# Shaping a nanobody against a phage head-tail connector

The target is a phage gp6-like head-tail connector protein: MALITAQELLDENHIDSNDDEIATMNRLISDASALIRGSISDSVTDEQIMDNLPDQYNRAVSALATRLYFSRDLSEGYGIGIQIMINQIRARMWEVLNGKT

The starting binder is a 122-residue nanobody: QLQLVESGGGLVQAGGSLRLSCTASGFTGVMGWFRQGPGKEREFVASILPSGYATYYADSVKGRFTISRDNAKNTLYLQMNSLKSEDTAVYYCATGTRLDGFFTSVEGFDYWGKGTRVTVSS

Structure prediction before any mutation:
Amino acid sequence: MALITAQELLDENHIDSNDDEIATMNRLISDASALIRGSISDSVTDEQIMDNLPDQYNRAVSALATRLYFSRDLSEGYGIGIQIMINQIRARMWEVLNGKT
Amino acid sequence: QLQLVESGGGLVQAGGSLRLSCTASGFTGVMGWFRQGPGKEREFVASILPSGYATYYADSVKGRFTISRDNAKNTLYLQMNSLKSEDTAVYYCATGTRLDGFFTSVEGFDYWGKGTRVTVSS
């Protein structure tokens, strides 16, 4: 399973694609990935998370990128639903990464 | 292990401009600038998402300050124009990995530089 693409996320949200929307969504998927990975460790990769939690990671990246697309001001945070998804991914990935010693 | 090093502070006259830089030694998430004036608490100035797509500013600096980042150099910038005496402060570079989404508050940032002093004379 591969990480969600900009086109797939635009389709999921019923947004007509064009070069500008694809570029925007690519940046936001990249932002979502960086934020989630940063919460786990300073070195974990998309591939490592996708190898272990493909469905969960895709859902979290999709949800966060969508939130960033529709909301320019996150001063009140991501919302509890996204936070729960990210916390679950972080906990599981910490087990995976630390349990391999 | 992550280190943030600010530079570019100094003495400047009111109405003047100054550019701050912050070099990171590794991976960085949301990056931001905060400042602490004499006898005050550290306050939010500006922040920027990892891709540079979205930026956030304190109301007191909107239209005067511009945050930007160069990810190839792991460097964060703050262009400060139309400086006022109230902008006098130690300016701190910060990056955050907290996922509660507070990109505009101290609580959203885990790693901090040592700061660079900006003094605006009248």
């Amino acid at each position: 399973m591969a990480l969600i693409t900009a086109q797939e996320l635009l389709d999921e949200n019923h947004i007509d694609s064009n070069d500008d929307e694809i570029a925007t969504m690519n940046r936001l998927i990249s932002d979502a990935s960086a934020l989630i990975r940063g919460s786990i460790s300073d070195s974990v990769t998309d591939e490592q998370i996708m190898d272990n939690l493909p469905d969960q990671y895709n859902r979290a990246v999709s949800a966060l990128a969508t939130r960033l697309y529709f909301s320019r001001d996150l001063s009140e945070g991501y919302g509890i639903g996204i936070q729960i998804m990210i916390n679950q991914i972080r906990a599981r990935m910490w087990e995976v990464l630390n349990g391999k010693t | 292990q992550l280190q943030l090093v600010e530079s570019g502070g100094g003495l400047v006259q009111a109405g003047g401009s100054l550019r701050l830089s912050c070099t990171a030694s590794g991976f960085t998430g949301v990056m931001g600038w905060f400042r602490q004036g004499p006898g005050k608490e550290r306050e939010f100035v500006a922040s920027i998402l990892p891709s540079g797509y979205a930026t956030y500013y304190a109301d007191s600096v909107k239209g005067r300050f511009t945050i930007s980042r160069d990810n190839a150099k792991n460097t964060l910038y703050l262009q400060m124009n139309s400086l006022k005496s109230e902008d006098t402060a130690v300016y701190y570079c910060a990056t955050g990995t907290r996922l509660d989404g507070f990109f505009t508050s101290v609580e959203g940032f885990d790693y901090w530089g040592k700061g660079t002093r900006v003094t605006v004379s009248s």

The site on the target combines a helical face, running from Thr24 through Asp31 and Leu35 to Ser39, with a loop from Arg72 to Tyr78. Nearby target residues include Asp42, Leu68 and Gln83. Numbering is sequential along each chain and follows no antibody scheme.

Every structure and binding outcome here comes from a computational prediction, and none is measured. Each candidate makes substitutions in the incumbent, the best nanobody so far.

## 1. G29L

Q: Binder Gly29 has no stable contact with the target. Does G29L do anything to binding at all?

A: Yes, it greatly strengthens predicted binding, and this candidate becomes the incumbent. Leu29 rests against target Gly38, and binder Tyr56 reaches target Arg72, although binder Pro50 and Leu99 give up some packing. A helical glycine leaves an exposed patch of backbone, which leucine plausibly covers.

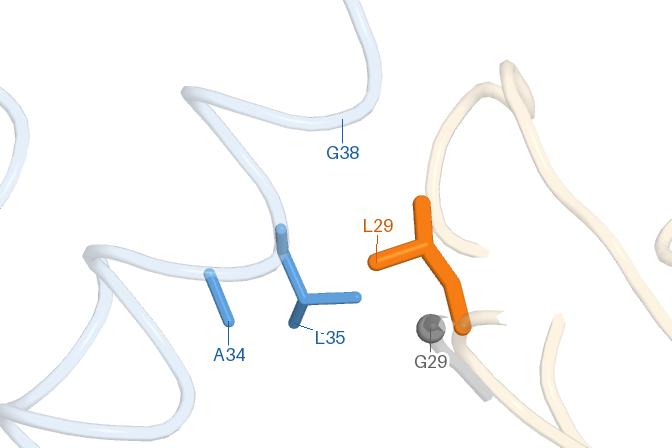
G29L beside target Ala34, Leu35 and Gly38, with the old side chain gray, the new one orange and target residues blue. Each close-up shows one of several predicted models, with close polar atoms joined by dashes; the text counts only contacts that most of the models share.

## 2. Y53T and D100I

Q: Binder Tyr53 lies against target Thr24 and Arg27, hydrogen-bonding to the former. Binder Asp100 hydrogen-bonds to target Gln83 and pairs backbones with target Tyr78. Is Y53T with D100I affinity-enhancing, affinity-reducing or neutral?

A: Affinity-reducing, by prediction. Thr53 hydrogen-bonds to target Arg27 and touches Leu28, but Ile100 only grazes its old partners. Binder Leu29 and Pro50 also lose helix contacts. The missing bonds at position 100 may matter, though either substitution could be responsible.

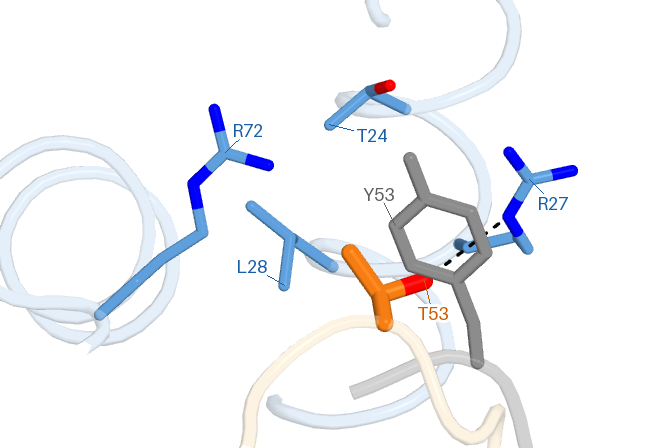
Y53T with target Thr24, Arg27, Leu28 and Arg72.

## 3. L29Y

Q: Binder Leu29 sits against target Gly38. Does the L29Y variant lose affinity?

A: Yes, predicted affinity is lost. Tyr29 still meets Gly38, but binder Phe27 leaves target Asp42, and binder Pro50 leaves target Leu35. The larger ring probably keeps its own contact at its neighbors' expense.

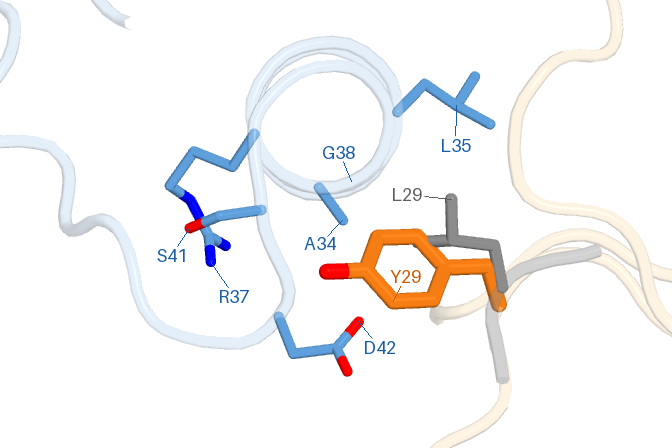
L29Y with target Ala34, Leu35, Arg37, Gly38, Ser41 and Asp42.

## 4. P50K and F102T

Q: Binder Pro50 contacts target Ala34 and Leu35, while binder Phe102 lies along target Ser75, Glu76 and Gly77. Claim: P50K with F102T makes a better binder than the incumbent. Agree or disagree?

A: Disagree; it is predicted to bind far worse. Lys50 trades its packing for a backbone hydrogen bond to target Asp31, and Thr102 merely brushes target Leu74. Thinning the contact with helix and loop together likely explains the drop, but the blame cannot be divided.

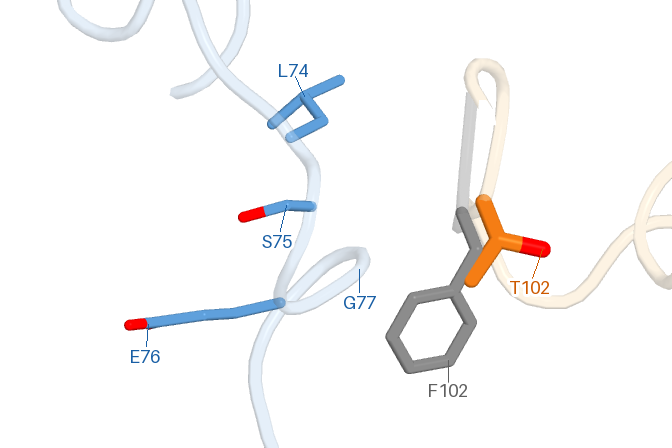
F102T with target Leu74, Ser75, Glu76 and Gly77.

## 5. L29F

Q: Binder Leu29 covers target Gly38. Is the L29F variant worse at binding than the incumbent?

A: Yes, it is far worse in the prediction. Phe29 keeps that contact, and binder Tyr53 gains target Arg72. However, binder Pro50 comes off target Ala34 and Leu35, and binder Phe27 loses target Asp42. As with tyrosine, an aromatic ring seems too bulky to let the neighbors settle.

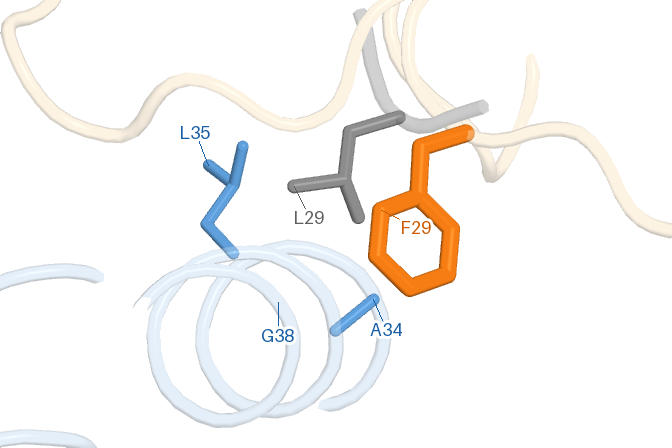
L29F with target Ala34, Leu35 and Gly38.

## 6. D100G

Q: Binder Asp100 touches and hydrogen-bonds to target Gln83, and its backbone bonds to that of target Tyr78. Does D100G affect binding at all?

A: Yes, it strengthens modelled binding, and joins G29L in the incumbent. Gly100 keeps the Tyr78 bond, gives up Gln83 and adds nothing new, so contacts alone do not explain the gain. Glycine's flexibility may let the backbones pair with less strain.

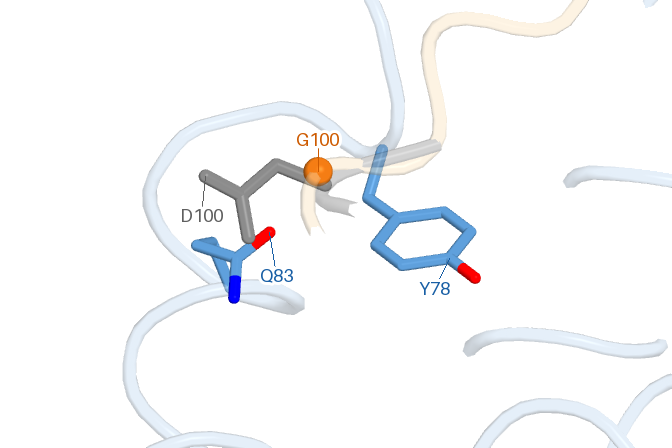
D100G with target Tyr78 and Gln83.

## 7. P50Y

Q: Binder Pro50 nestles against target Ala34 and Leu35. How would you classify P50Y: affinity-enhancing, affinity-reducing or neutral?

A: Strongly affinity-reducing, as computed. Tyr50 only skims target Asp31, and binder Phe27 and Leu29 both leave target Gly38. With lysine also part of a losing candidate here, compact proline appears better suited to a close approach to the helix.

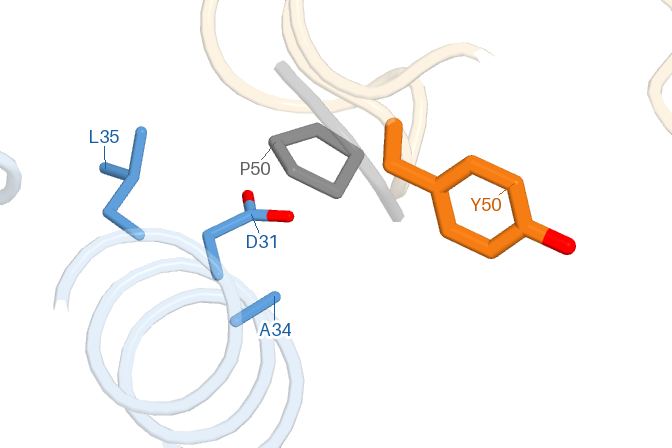
P50Y with target Asp31, Ala34 and Leu35.

## 8. G96S and F102P

Q: Binder Gly96 makes no lasting target contact, while binder Phe102 rests on target Glu76 and Gly77. Does the variant with G96S and F102P lose affinity?

A: Yes, a large loss is predicted. Ser96 finds no steady partner, Pro102 hardly reaches the target loop, and binder Gly100 loses its bond to target Tyr78. Proline removes a broad ring and restricts the backbone, but serine might also reshape the binder loop.

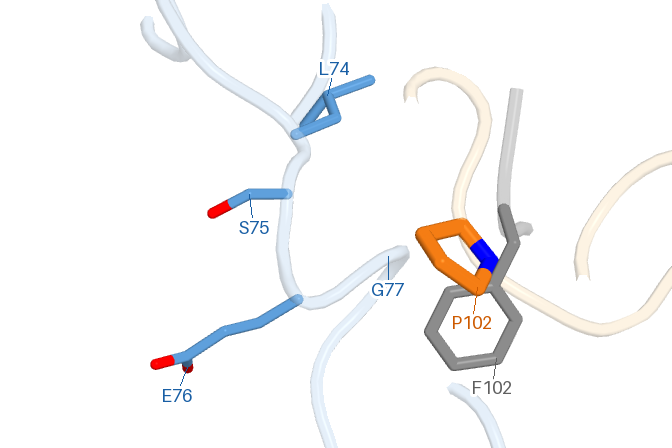
F102P with target Leu74, Ser75, Glu76 and Gly77.

## 9. F103R

Q: Binder Phe103 sits among target Leu35, Leu74 and Tyr78. Claim: the F103R variant binds better than the incumbent. Agree or disagree?

A: Disagree; its expected binding is far worse. Arg103 retains only a glancing contact with Leu74. The bond from binder Gly100 to target Tyr78 disappears, as does some helix packing. This hydrophobic patch between helix and loop probably offers little compensation for burying a charge.

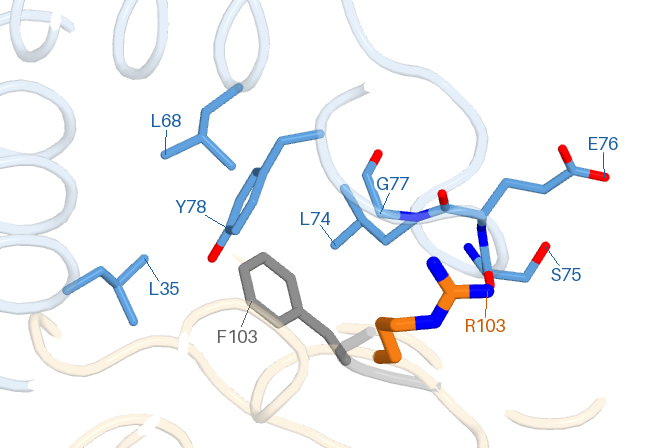
F103R with target Leu35, Leu68 and Leu74 through Tyr78.

## 10. L49H and S51K

Q: Binder Leu49 contacts target Asp31 and Leu68, and binder Ser51 hydrogen-bonds to Asp31 through backbone and side chain. Is the variant with L49H and S51K a worse binder than the incumbent?

A: Yes, it is predicted to be far worse. It cannot be placed reliably on the target, so its contacts are unknown. Lysine near aspartate sounds attractive, but a long side chain may be unable to reproduce serine's short-range bonding. Histidine could also be at fault.

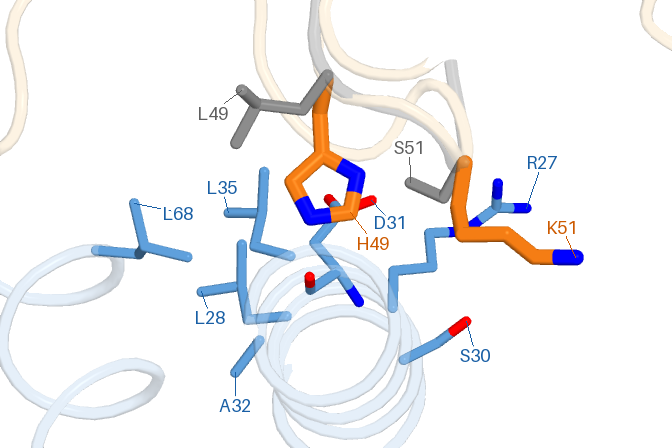
L49H and S51K laid onto the earlier design's pose, with target residues including Arg27, Asp31, Leu35 and Leu68.

## 11. L29M and R98N

Q: Binder Leu29 touches target Gly38, whose backbone accepts a hydrogen bond from binder Arg98. Do L29M and R98N together do anything to binding?

A: Yes, they sharply weaken it in the model. Met29 shifts to target Ala34 and Leu35, while Asn98 only brushes target Tyr78. Letting go of Gly38 may contribute, though neither substitution is isolated.

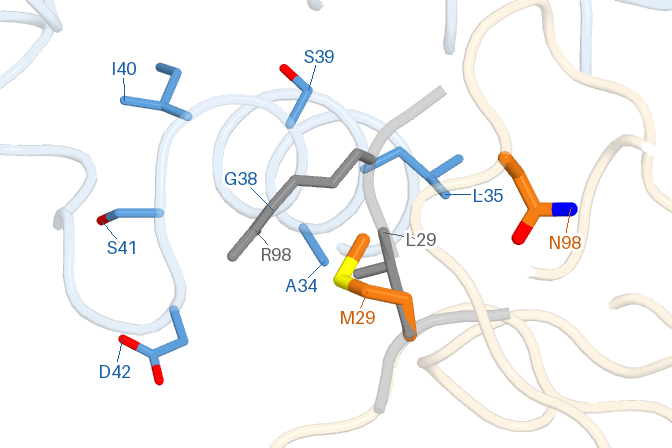
L29M and R98N with target Ala34, Leu35 and Gly38 through Asp42.

## 12. F27Y

Q: Binder Phe27 leans on target Gly38 and Asp42. Is F27Y affinity-enhancing, affinity-reducing or neutral?

A: Neutral, as predicted affinity is about the same, and the incumbent keeps Phe27. Tyr27 holds Asp42 but no longer packs against Gly38. This position seems to have room for a hydroxyl without benefiting from it.

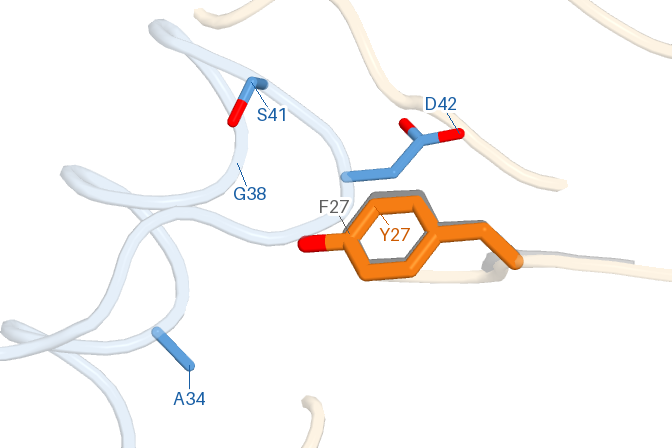
F27Y with target Ala34, Gly38, Ser41 and Asp42.

## 13. R98Y and F102N

Q: Binder Arg98 bonds to the backbone of target Gly38, and binder Phe102 covers target Glu76 and Gly77. Does combining R98Y and F102N cost affinity?

A: Yes, computed affinity falls. Tyr98 makes only slight contact with target Tyr78, Asn102 has no consistent partner, and binder Phe27 and Pro50 lose some helix packing. A small polar amide probably cannot replace the ring at 102, although Tyr98 may share the blame.

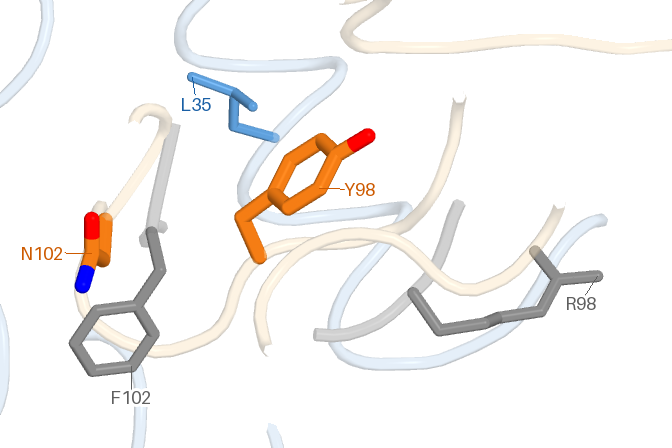
R98Y and F102N with target Leu35, the old binder laid onto the new pose.

## 14. F102P

Q: Binder Phe102 lies over target Glu76 and Gly77. Claim: F102P alone improves on the incumbent. Agree or disagree?

A: Disagree; modelled binding is worse. Pro102 just skims the target loop, and binder Gly100 again loses its bond to target Tyr78. Proline is therefore enough to break that pairing, perhaps by bending the backbone. The steeper fall in candidate 8 suggests that G96S carries its own cost.

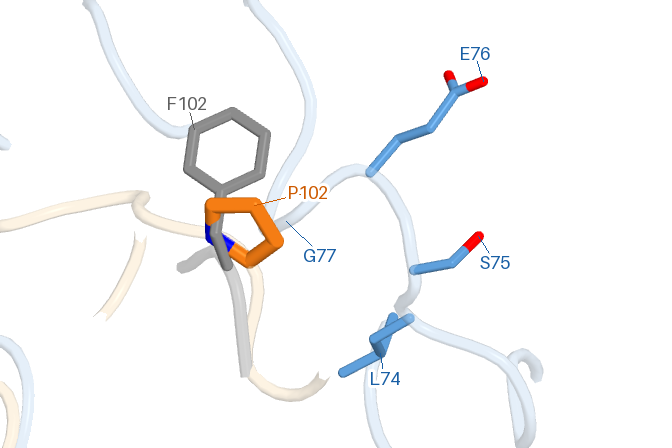
F102P alone with target Leu74, Ser75, Glu76 and Gly77.

## 15. L49A

Q: Binder Leu49 spans target Asp31 and Leu68. Is the L49A variant worse at binding than the incumbent?

A: Yes, it is predicted to be worse. Ala49 falls short of Leu68 and scarcely meets Asp31. A new backbone hydrogen bond from binder Gly100 to target Gln83 does not compensate, suggesting that leucine's reach fills useful space.

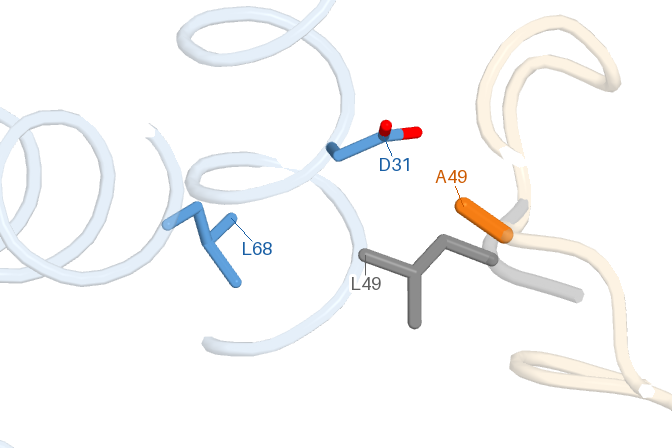
L49A with target Asp31 and Leu68.

## 16. G101L and F102H

Q: Binder Gly101 grazes target Leu74, Gly77 and Tyr78, while binder Phe102 presses on target Glu76 and Gly77. Do G101L and F102H change binding at all?

A: Yes, they weaken predicted binding. Leu101 gains packing against Tyr78, but His102 keeps only Glu76, and binder Gly100 loses its backbone bond to Tyr78. Either added bulk at 101 or the smaller, more polar ring at 102 could be misaligning the loops.

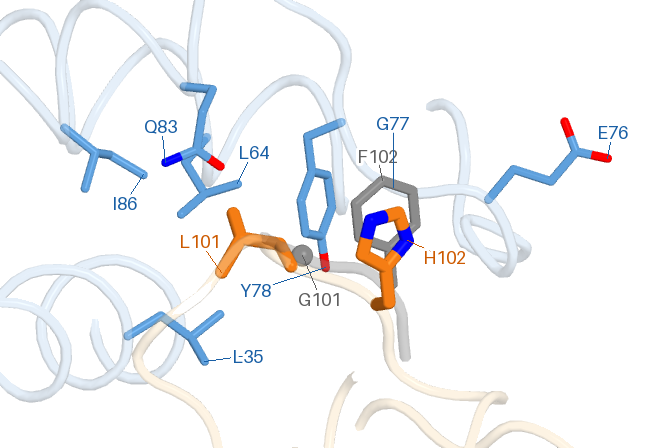
G101L and F102H with target residues including Glu76, Gly77, Tyr78 and Gln83.

## 17. L29A and G101F

Q: Binder Leu29 meets target Gly38, and binder Gly101 lightly touches target Leu74, Gly77 and Tyr78. Would you classify L29A with G101F as affinity-enhancing, affinity-reducing or neutral?

A: Affinity-reducing, by a wide computed margin. Ala29 hardly contacts target Leu35, and Phe101 only grazes target Gln83. Contacts around binder Pro50 and Tyr53 rearrange, and binder Gly100 loses its bond to Tyr78. Too little side chain at 29 and too much at 101 are both plausible causes.

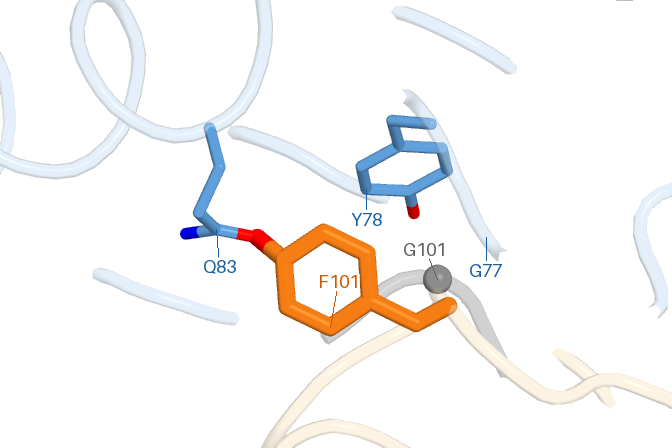
G101F with target Gly77, Tyr78 and Gln83.

## 18. A54P and R98F

Q: Binder Ala54 faintly touches target Leu28 and Asp31, and binder Arg98 bonds to the backbone of target Gly38. Does the variant with A54P and R98F lose affinity?

A: No, it gains predicted affinity and becomes the incumbent. Pro54 remains in faint contact, while Phe98 exchanges the Gly38 bond for a backbone hydrogen bond to target Tyr78. Binder Ser51 gains packing and a backbone bond with target Arg27, and binder Tyr56 meets target Asp73. Binder Pro50 loses target Leu35, and binder Tyr53 loses its bond to target Thr24. Proline may stiffen its loop, or phenylalanine may reseat the binder; neither can be credited alone.

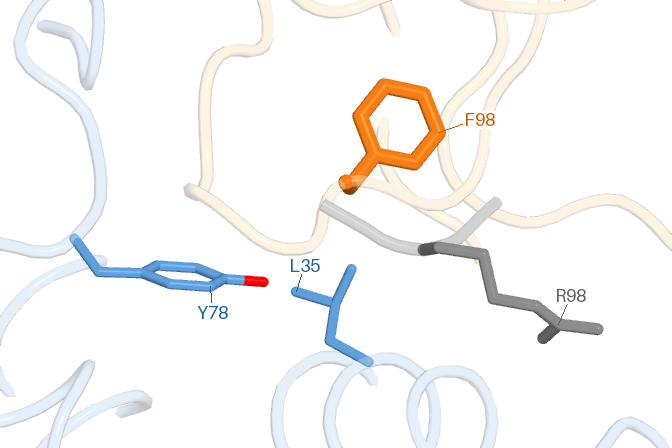
R98F with target Leu35 and Tyr78, the old binder laid onto the new pose.

## What this target wants

Candidate 18 is the overall best, carrying G29L, A54P, R98F and D100G. It has a confidently modelled interface and is predicted to bind far better than the starting nanobody.

Its sequence is: QLQLVESGGGLVQAGGSLRLSCTASGFTLVMGWFRQGPGKEREFVASILPSGYPTYYADSVKGRFTISRDNAKNTLYLQMNSLKSEDTAVYYCATGTFLGGFFTSVEGFDYWGKGTRVTVSS

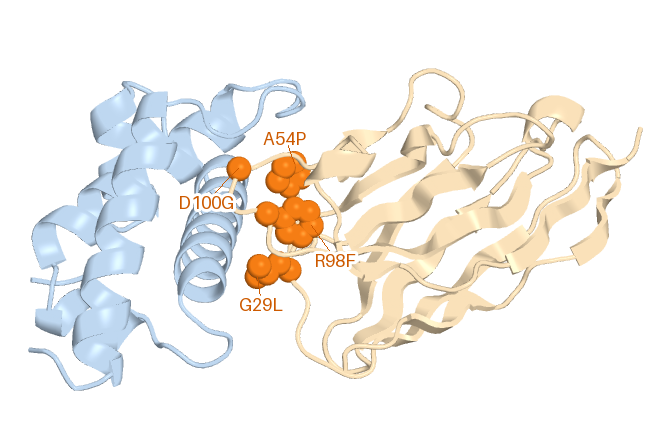
The whole final complex, with the target pale blue, the binder pale orange and side chains that differ from the start as orange spheres.

Along the target helix, the predictions favor closely fitted nonpolar side chains. Binder Leu29 gives the clearest single gain and finishes against target Ala34, while aromatic rings there fare worse. Binder position 27, beside target Asp42, accepts phenylalanine or tyrosine. Compact Pro50 and the longer Leu49 are worth keeping, as is probably Ser51, the binder's small hydrogen-bonding partner for target Asp31.

At the target loop, they favor backbone pairing supported by aromatic packing. Binder Gly100 bonds to target Tyr78, binder Phe102 covers target Ser75 through Gly77, and binder Phe103 bridges target Leu35, Leu74 and Tyr78. Binder Pro54 and Phe98 are supported only as a pair.

In the binder, the predictions argue against aromatic bulk at 29 or 50, trimming 49 to alanine, proline at 102 and arginine at 103. More tentatively, they favor leaving glycine at 96 and 101. A new contact offers little predicted benefit here when it displaces the packing and backbone bonds around it.